Biochemist: The target is human papillomavirus protein E6: MEPHFPTDLDSYCNYFKISFFDLVLKCIFCKFPLSIIDLASFHNKKLSVIWRDNTPFACCSKCLRLTALYERQNYFVCTAKSYSLTSLTGKELSDIHIRCLHCYAFLDYVEKLRHLYNDVDFALIRGGWRGTCRNCVQP

The starting design is a 68-residue minibinder: NDRSLRELAREFSRLFLERRREFLREFRRSGGRSRRELRRYRRRFRRDFREFMRDFPRDLKDFLDNNL

This is the structural model for those sequences.
Amino acid sequence: MEPHFPTDLDSYCNYFKISFFDLVLKCIFCKFPLSIIDLASFHNKKLSVIWRDNTPFACCSKCLRLTALYERQNYFVCTAKSYSLTSLTGKELSDIHIRCLHCYAFLDYVEKLRHLYNDVDFALIRGGWRGTCRNCVQP
Amino acid sequence: NDRSLRELAREFSRLFLERRREFLREFRRSGGRSRRELRRYRRRFRRDFREFMRDFPRDLKDFLDNNL
């Protein structure tokens, strides 16, 4: 990241002295402006603003899902059970940062426990562990 | 993996076309009647799509590298 340009939306708003509700950012992929819902989603997922030629870009939810699909198709490494994750990382499950396979949302502790209690594996993709958040679980 | 990337580009192309259709509907609803404005928008849209196709492998790599 460039040291002079903020990459998280809180820092972006503070740097440029604007309200979150006044944000206008385009998606890096489809080039359309993000809706307020997509901006909130991008913020809550702690995703990074991408700067191109002093122009900031985010990522809308539709493009993010397509990106996640590509990532798991091309960068899948292995799966592991919850117990193996704690052994491999040396961290308690609550302390392991895990994103959703489908939408990139960080899993909260309850979502991680769902994997443990239902014997559902986590996937290693690139260098990050992935699971499935409550919004992407299908009945 | 060239096949998987091409498949993904097709899905993004579908998204681009869908958003173009949404824009044209809104343009008509707002009373936008200037053919000059519509031609300008269509040229910009085509340019943006070409830039997307050219830049996607790089933009994808950068996005993924910044968002583990």
């Amino acid at each position: 990241m460039e040291p002079h340009f903020p990459t998280d939306l809180d820092s972006y708003c503070n740097y440029f002295k604007i309200s979150f509700f006044d944000l206008v950012l385009k998606c890096i992929f489809c080039k359309f402006p993000l809706s307020i819902i997509d901006l909130a989603s991008f913020h809550n997922k702690k995703l990074s603003v991408i700067w191109r030629d002093n122009t900031p870009f985010a990522c809308c939810s539709k493009c993010l899902r397509l990106t996640a699909l590509y990532e798991r198709q091309n960068y899948f490494v292995c799966t592991a059970k919850s117990y193996s994750l704690t052994s491999l990382t040396g961290k308690e499950l609550s302390d392991i940062h895990i994103r959703c396979l489908h939408c990139y949302a960080f899993l909260d502790y309850v979502e991680k426990l769902r994997h443990l209690y239902n014997d559902v594996d986590f996937a290693l993709i690139r260098g990050g562990w992935r699971g499935t958040c409550r919004n992407c679980v299908q009945p | 993996n060239d096949r998987s990337l091409r498949e993904l580009a097709r899905e993004f192309s579908r998204l681009f076309l869908e958003r173009r259709r949404e824009f044209l509907r809104e343009f008509r609803r707002s009373g936008g009647r200037s053919r000059r404005e519509l031609r300008r928008y269509r040229r910009r849209f085509r340019r943006d799509f070409r830039e997307f196709m050219r830049d996607f492998p790089r933009d994808l790599k950068d996005f993924l590298d910044n968002n583990l």

Where does it sit?

Structural biologist: Its two helices cover a hydrophobic patch formed by target Phe29, Phe32, Leu66 and Tyr70, while acidic side chains on the second helix reach target Arg52 and Arg126. All the structures and outcomes here are computed, with no experimental check.

Biochemist: With that design as the template, what do L60I and D65A do?

Structural biologist: In the second helix, Leu60 touches target Phe29, Thr67 and Tyr70, and Asp65 forms a salt bridge with target Arg126. The variant ranks about the same, so the template stays. Isoleucine keeps those neighbours and alanine loses the bridge, which may be dispensable.

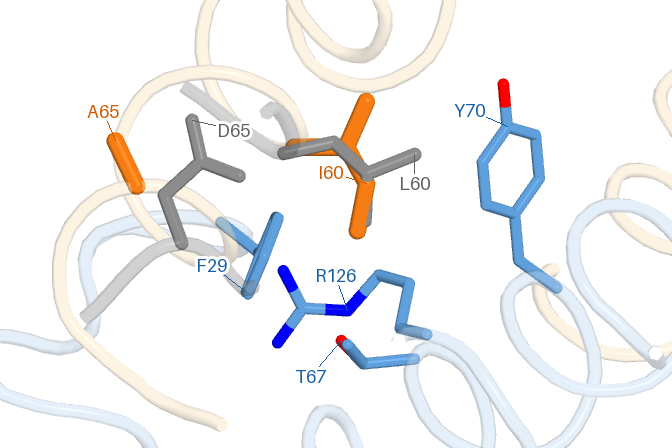
L60I and D65A near target Phe29, Thr67, Tyr70 and Arg126, with old side chains gray, new ones orange and target residues blue. Here and below, any dashes link polar atoms that lie close in one sampled model; the text goes by what most predictions agree on, which may be fewer bonds.

Biochemist: What about R19K?

Structural biologist: Arg19, in the first helix, lies against target Phe32. The ranking is essentially unchanged, and arginine stays. Lysine meets the same ring, probably substituting because it is also long and positive.

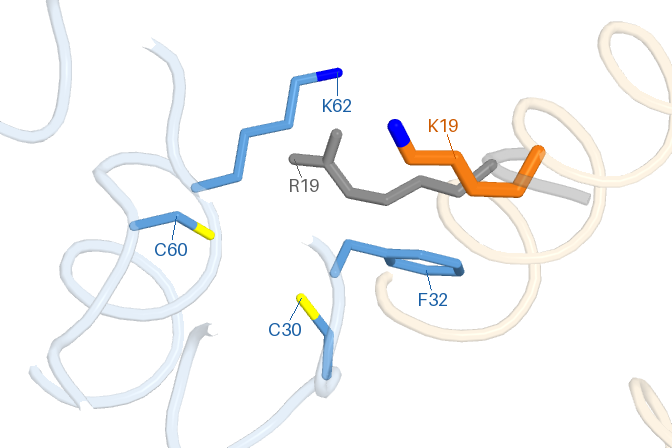
R19K beside target Cys30 and Phe32.

Biochemist: And R3I?

Structural biologist: Arg3, in the binder's opening loop, has no stable partner. This variant ranks better and becomes the template. Ile3 rests against target Tyr70 and Gln73, and its backbone hydrogen-bonds to target Gln73 and Asn74. A hydrophobic side chain seems to anchor a loose end.

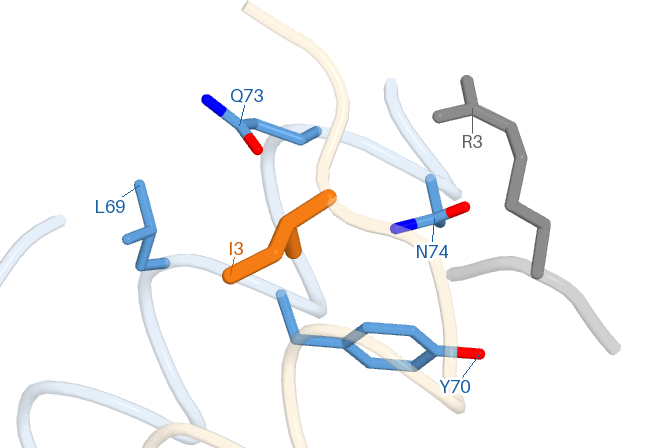
R3I near target Tyr70, Gln73 and Asn74, with the old binder laid onto the new pose.

Biochemist: How does F16M fare?

Structural biologist: Phe16, in the first helix, contacts target Cys30 and Lys31. The replacement ranks far better and is carried forward. Methionine keeps both contacts and adds target Phe32, perhaps because a flexible chain follows this target loop more closely than a rigid ring.

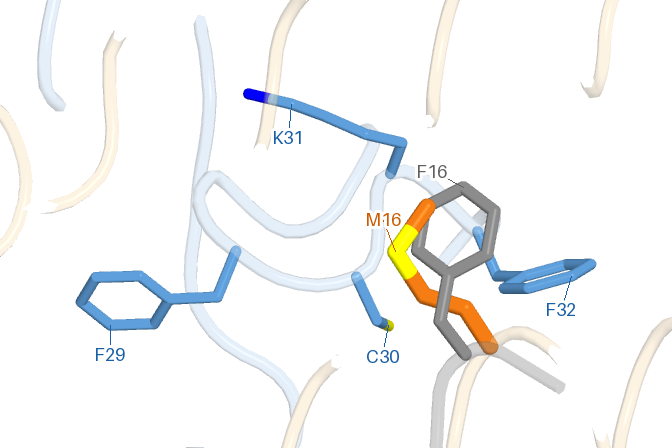
F16M beside target Cys30, Lys31 and Phe32.

Biochemist: What happens with D59N?

Structural biologist: Asp59, in the second helix, touches target Ile28 and forms salt bridges with target Lys31 and Arg52. The variant ranks far worse and is dropped. Asparagine touches target Ile28 and Phe29 and hydrogen-bonds to target Arg52 and the Ile28 backbone. These neutral contacts apparently cannot replace a negative charge between two positive side chains.

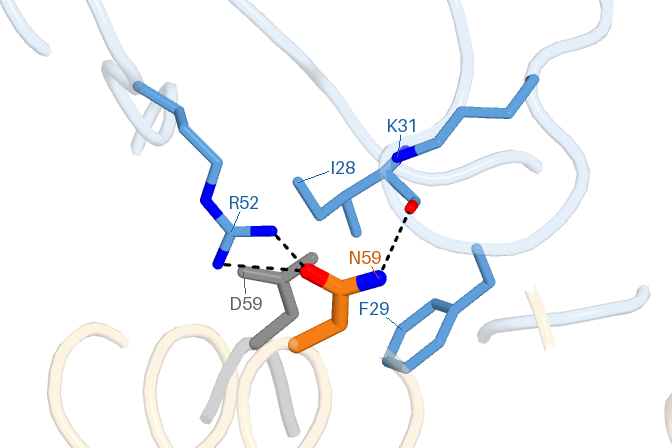
D59N among target Ile28, Phe29, Lys31 and Arg52.

Biochemist: And F12H?

Structural biologist: Phe12, in the first helix, sits against target Phe29, Cys63 and Leu66. This ranks level with the template, which stays. Histidine meets the same residues, suggesting that a smaller, more polar ring can fill the space.

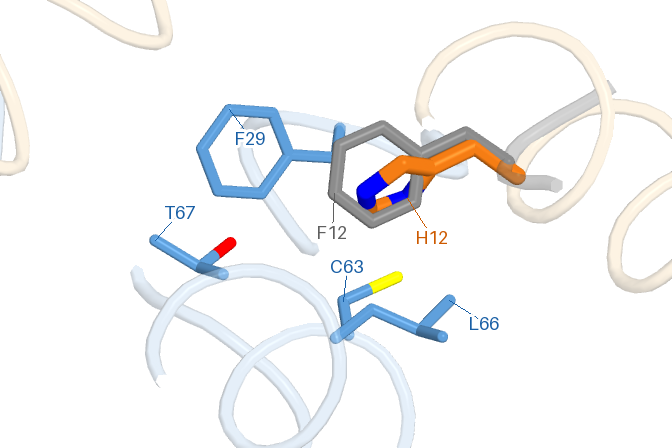
F12H against target Phe29, Cys63 and Leu66.

Biochemist: What if R19K and D59N come together?

Structural biologist: Arg19 leans on target Phe32, while Asp59 pairs with target Lys31 and Arg52. The combination ranks far worse and is set aside. Lys19 retains its contact, but Asn59 again trades salt bridges for hydrogen bonds, and binder Ile3 loses its hold. Given the single replacements, D59N is the likely cause.

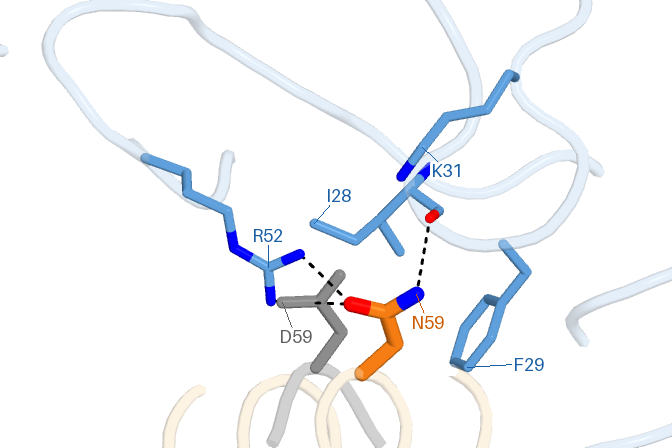
D59N in the paired variant, near target Ile28, Lys31 and Arg52.

Biochemist: How about L15V with F52Y?

Structural biologist: Leu15, in the first helix, touches target Lys62, and Phe52, in the second, touches target Phe29. The pair ranks far worse, so neither is kept. Valine adds target Cys30 and Cys63, while tyrosine only grazes target Phe29. A hydroxyl may be unwelcome on that hydrophobic patch, or valine may weaken the helix; the effects cannot be separated.

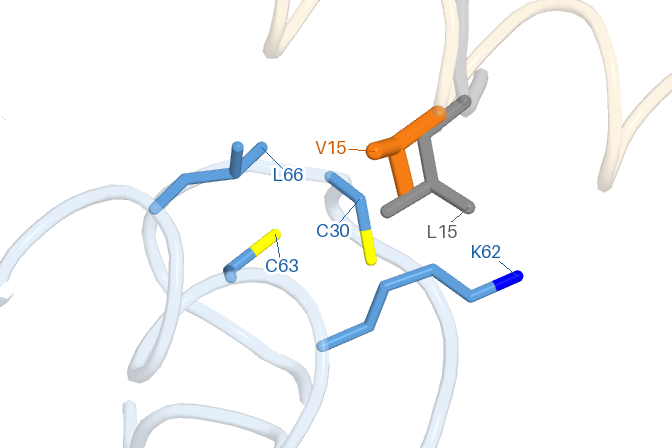
L15V near target Cys30, Lys62 and Cys63.

Biochemist: And F52W with D59W?

Structural biologist: Phe52 meets target Phe29, and Asp59 bridges target Lys31 and Arg52. This ranks far worse, leaving the template in place. Trp52 hydrogen-bonds to the backbone of target Phe29 and touches target Lys31; Trp59 spreads over target Ile28, Lys31, Arg52 and Phe57. The lost salt bridges plausibly outweigh the added surface, though either bulky ring could contribute.

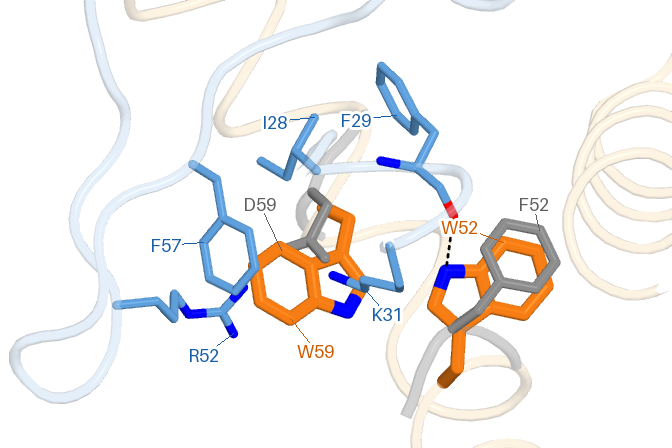
F52W and D59W among target Ile28, Phe29, Lys31, Arg52 and Phe57.

Biochemist: What does L68F do?

Structural biologist: Leu68 ends the binder, touching target Arg126 and hydrogen-bonding through its backbone to target Arg99. It makes no real difference to the ranking, so leucine stays. Phenylalanine settles against target Leu47, Arg99 and Tyr104 while nearby binder residues lose contacts, which looks like an even trade.

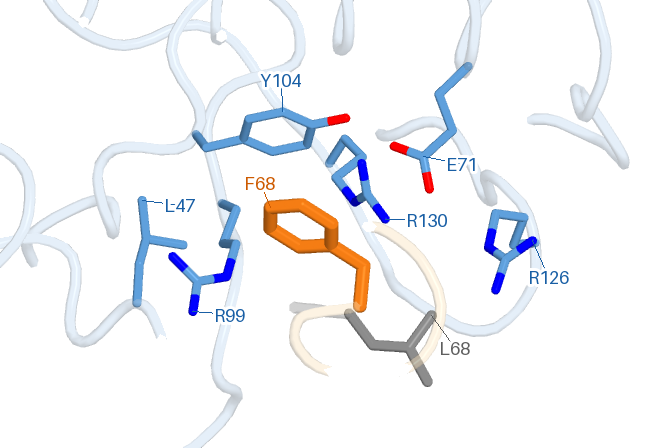
L68F near target Leu47, Arg99, Tyr104 and Arg126.

Biochemist: What about F12H together with Y41F?

Structural biologist: Phe12 contacts target Phe29, Cys63 and Leu66, while Tyr41, in the second helix, just brushes target Phe32. The variant ranks better, and both replacements enter the template. His12 keeps the same neighbours, and Phe41 now rests on target Phe32. Since F12H alone is neutral, removing the hydroxyl probably helps the rings meet, whether independently or together with His12.

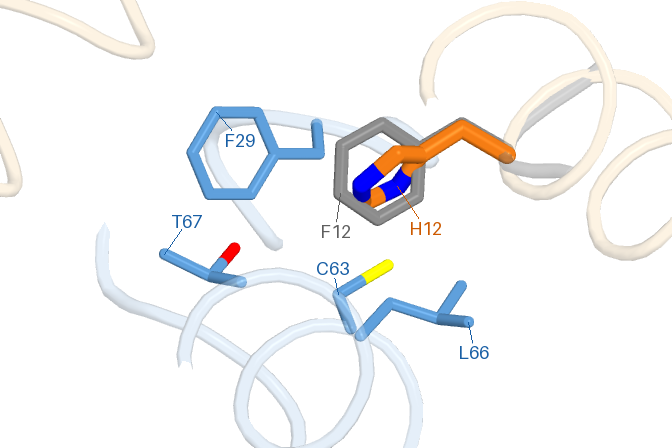
F12H in the paired variant, beside target Phe29, Cys63 and Leu66.

Biochemist: And N67R?

Structural biologist: Asn67, in the binder's tail, touches target Leu47 and hydrogen-bonds to the backbone of target Ser48. The ranking holds about steady, and asparagine stays. Arginine moves to target Ile50, close to the like charge of target Arg52, so gains and losses may cancel.

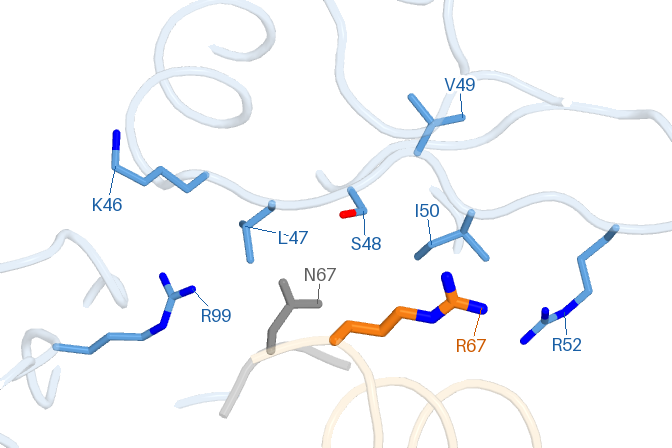
N67R near target Leu47, Ser48, Ile50 and Arg52.

Biochemist: How does L5E compare?

Structural biologist: Leu5 starts the first helix, against target Tyr70. The variant ranks about the same and is not adopted. Glutamate hardly reaches that ring, suggesting that this edge contact contributes little.

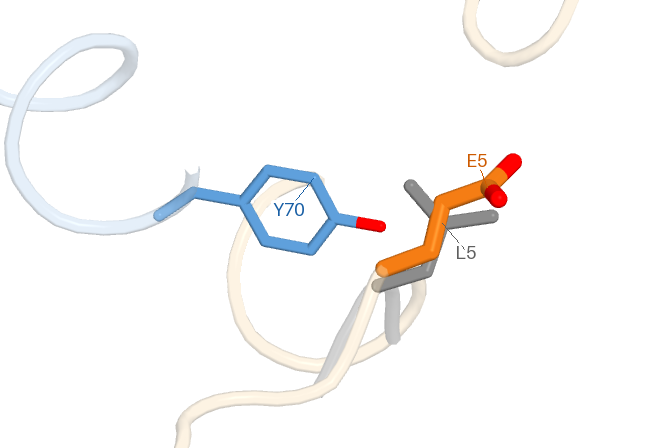
L5E beside target Tyr70.

Biochemist: What happens with R19M?

Structural biologist: Arg19 still lies along target Phe32. This one ranks worse and is dropped. Methionine touches both target Cys30 and Phe32, so the missing positive charge is a likelier cause than lost packing.

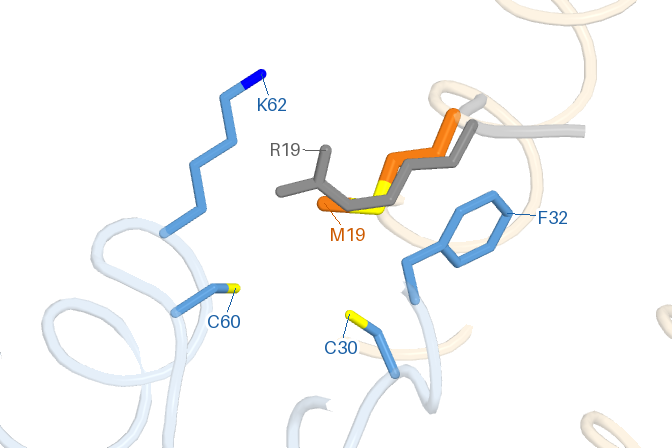
R19M beside target Cys30 and Phe32.

Biochemist: And N67P?

Structural biologist: Asn67 contacts target Leu47 and the backbone of target Ser48. Proline ranks worse, so the template stands. It finds no lasting partner, and binder Asn66 and Leu68 lose their backbone hydrogen bonds to target Ser48 and Arg99. Its constrained backbone probably pulls the tail out of position.

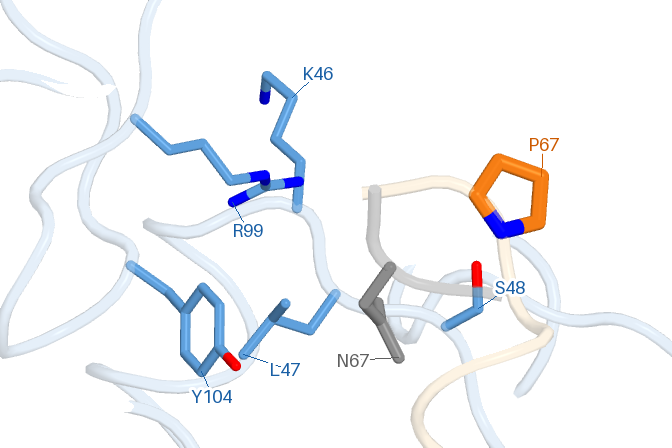
N67P near target Leu47, Ser48 and Arg99.

Biochemist: What does R19D do?

Structural biologist: Arg19 shares target Phe32 with binder Phe41. The replacement ranks far worse and is discarded. Aspartate still touches that ring, but Phe41 no longer does. With lysine level and methionine worse, the series suggests a preference for a long, positive side chain, although no salt bridge to the target explains it.

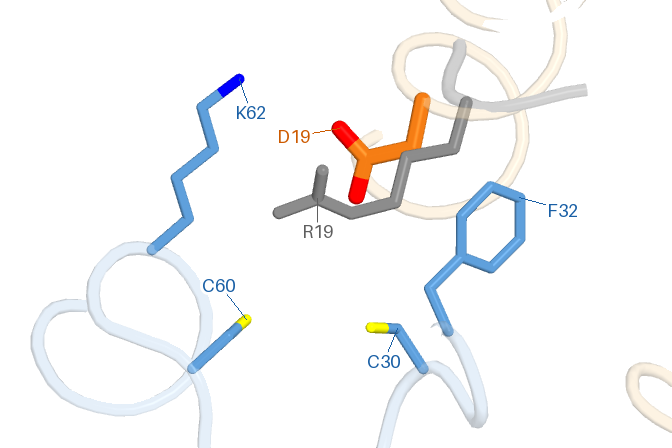
R19D near target Cys30, Phe32 and Lys62.

Biochemist: How about D48E with L60A?

Structural biologist: In the second helix, Asp48 touches target Lys31, and Leu60 touches target Phe29 and Tyr70. Together the replacements rank far worse and are not kept. Glu48 loses its contact, Ala60 keeps both neighbours with much less bulk, and binder Ile3 loses its anchoring. Thinner hydrophobic packing could be responsible, but so could the change at position 48.

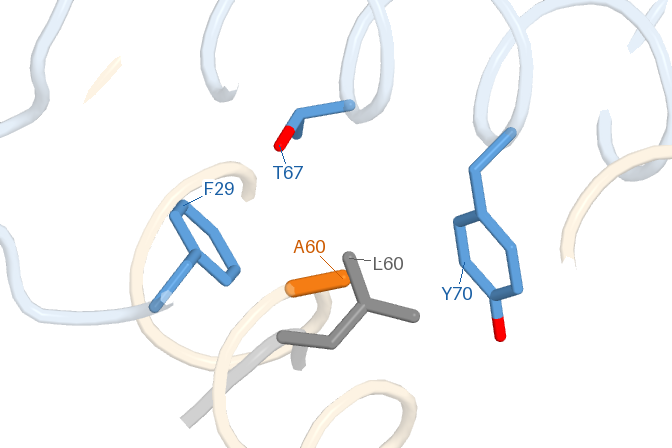
L60A against target Phe29, Thr67 and Tyr70.

Biochemist: And D2P with L8I?

Structural biologist: Asp2, in the opening loop, only skims target Gln73 and Asn74; Leu8, in the first helix, contacts target Leu66 and Tyr70. This variant ranks better and becomes the template. Pro2 rests on target Gln73, Ile8 keeps leucine's partners, and binder Ile3 gains contacts with target Leu69 and Gln73. Proline may steady the loop, or isoleucine may adjust the fit beside it; neither is tested alone.

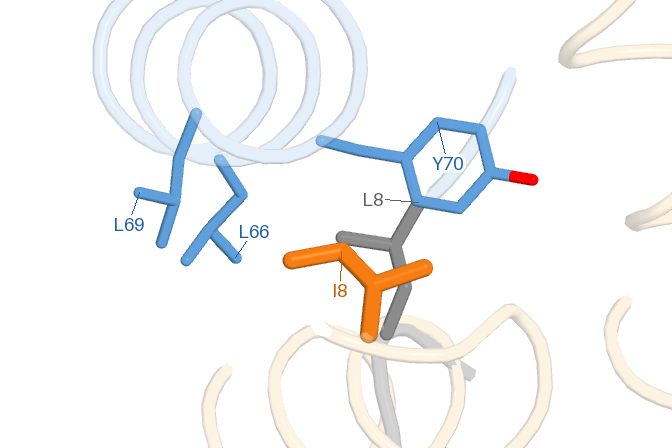
L8I beside target Leu66, Leu69 and Tyr70.

Biochemist: Which design ranks best overall?

Structural biologist: That one, carrying D2P, R3I, L8I, F12H, F16M and Y41F. It ranks far better than the start, with a confidently predicted interface. Its sequence is: NPISLREIAREHSRLMLERRREFLREFRRSGGRSRRELRRFRRRFRRDFREFMRDFPRDLKDFLDNNL

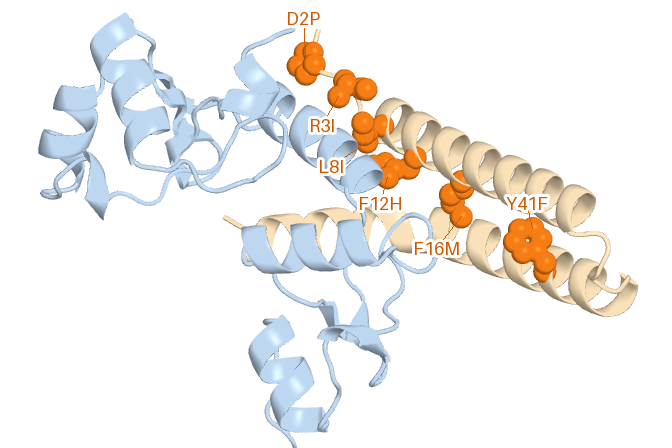
The whole final complex, with the target pale blue, the binder pale orange and side chains that differ from the start as orange spheres.

Biochemist: So what does this target want from a binder?

Structural biologist: The predictions favor hydrophobic cover for target Phe29, supplied by binder Phe52, Phe56, Leu60 and Phe63, with phenylalanine or histidine at position 12. Around target Cys30 and Phe32, they favor flexible methionine at binder position 16, a long positive side chain at 19 and probably phenylalanine at 41. Binder Ile3 adds a hydrophobic anchor by target Tyr70, and binder Asp59 supplies the negative charge that suits target Lys31 and Arg52.

Binder positions 5, 65 and 68 appear more tolerant. The predictions disfavor removing the charge at 59, removing or reversing it at 19, and placing proline at 67. Larger rings at 52 and alanine at 60 are also suspect, though that evidence comes only from paired replacements.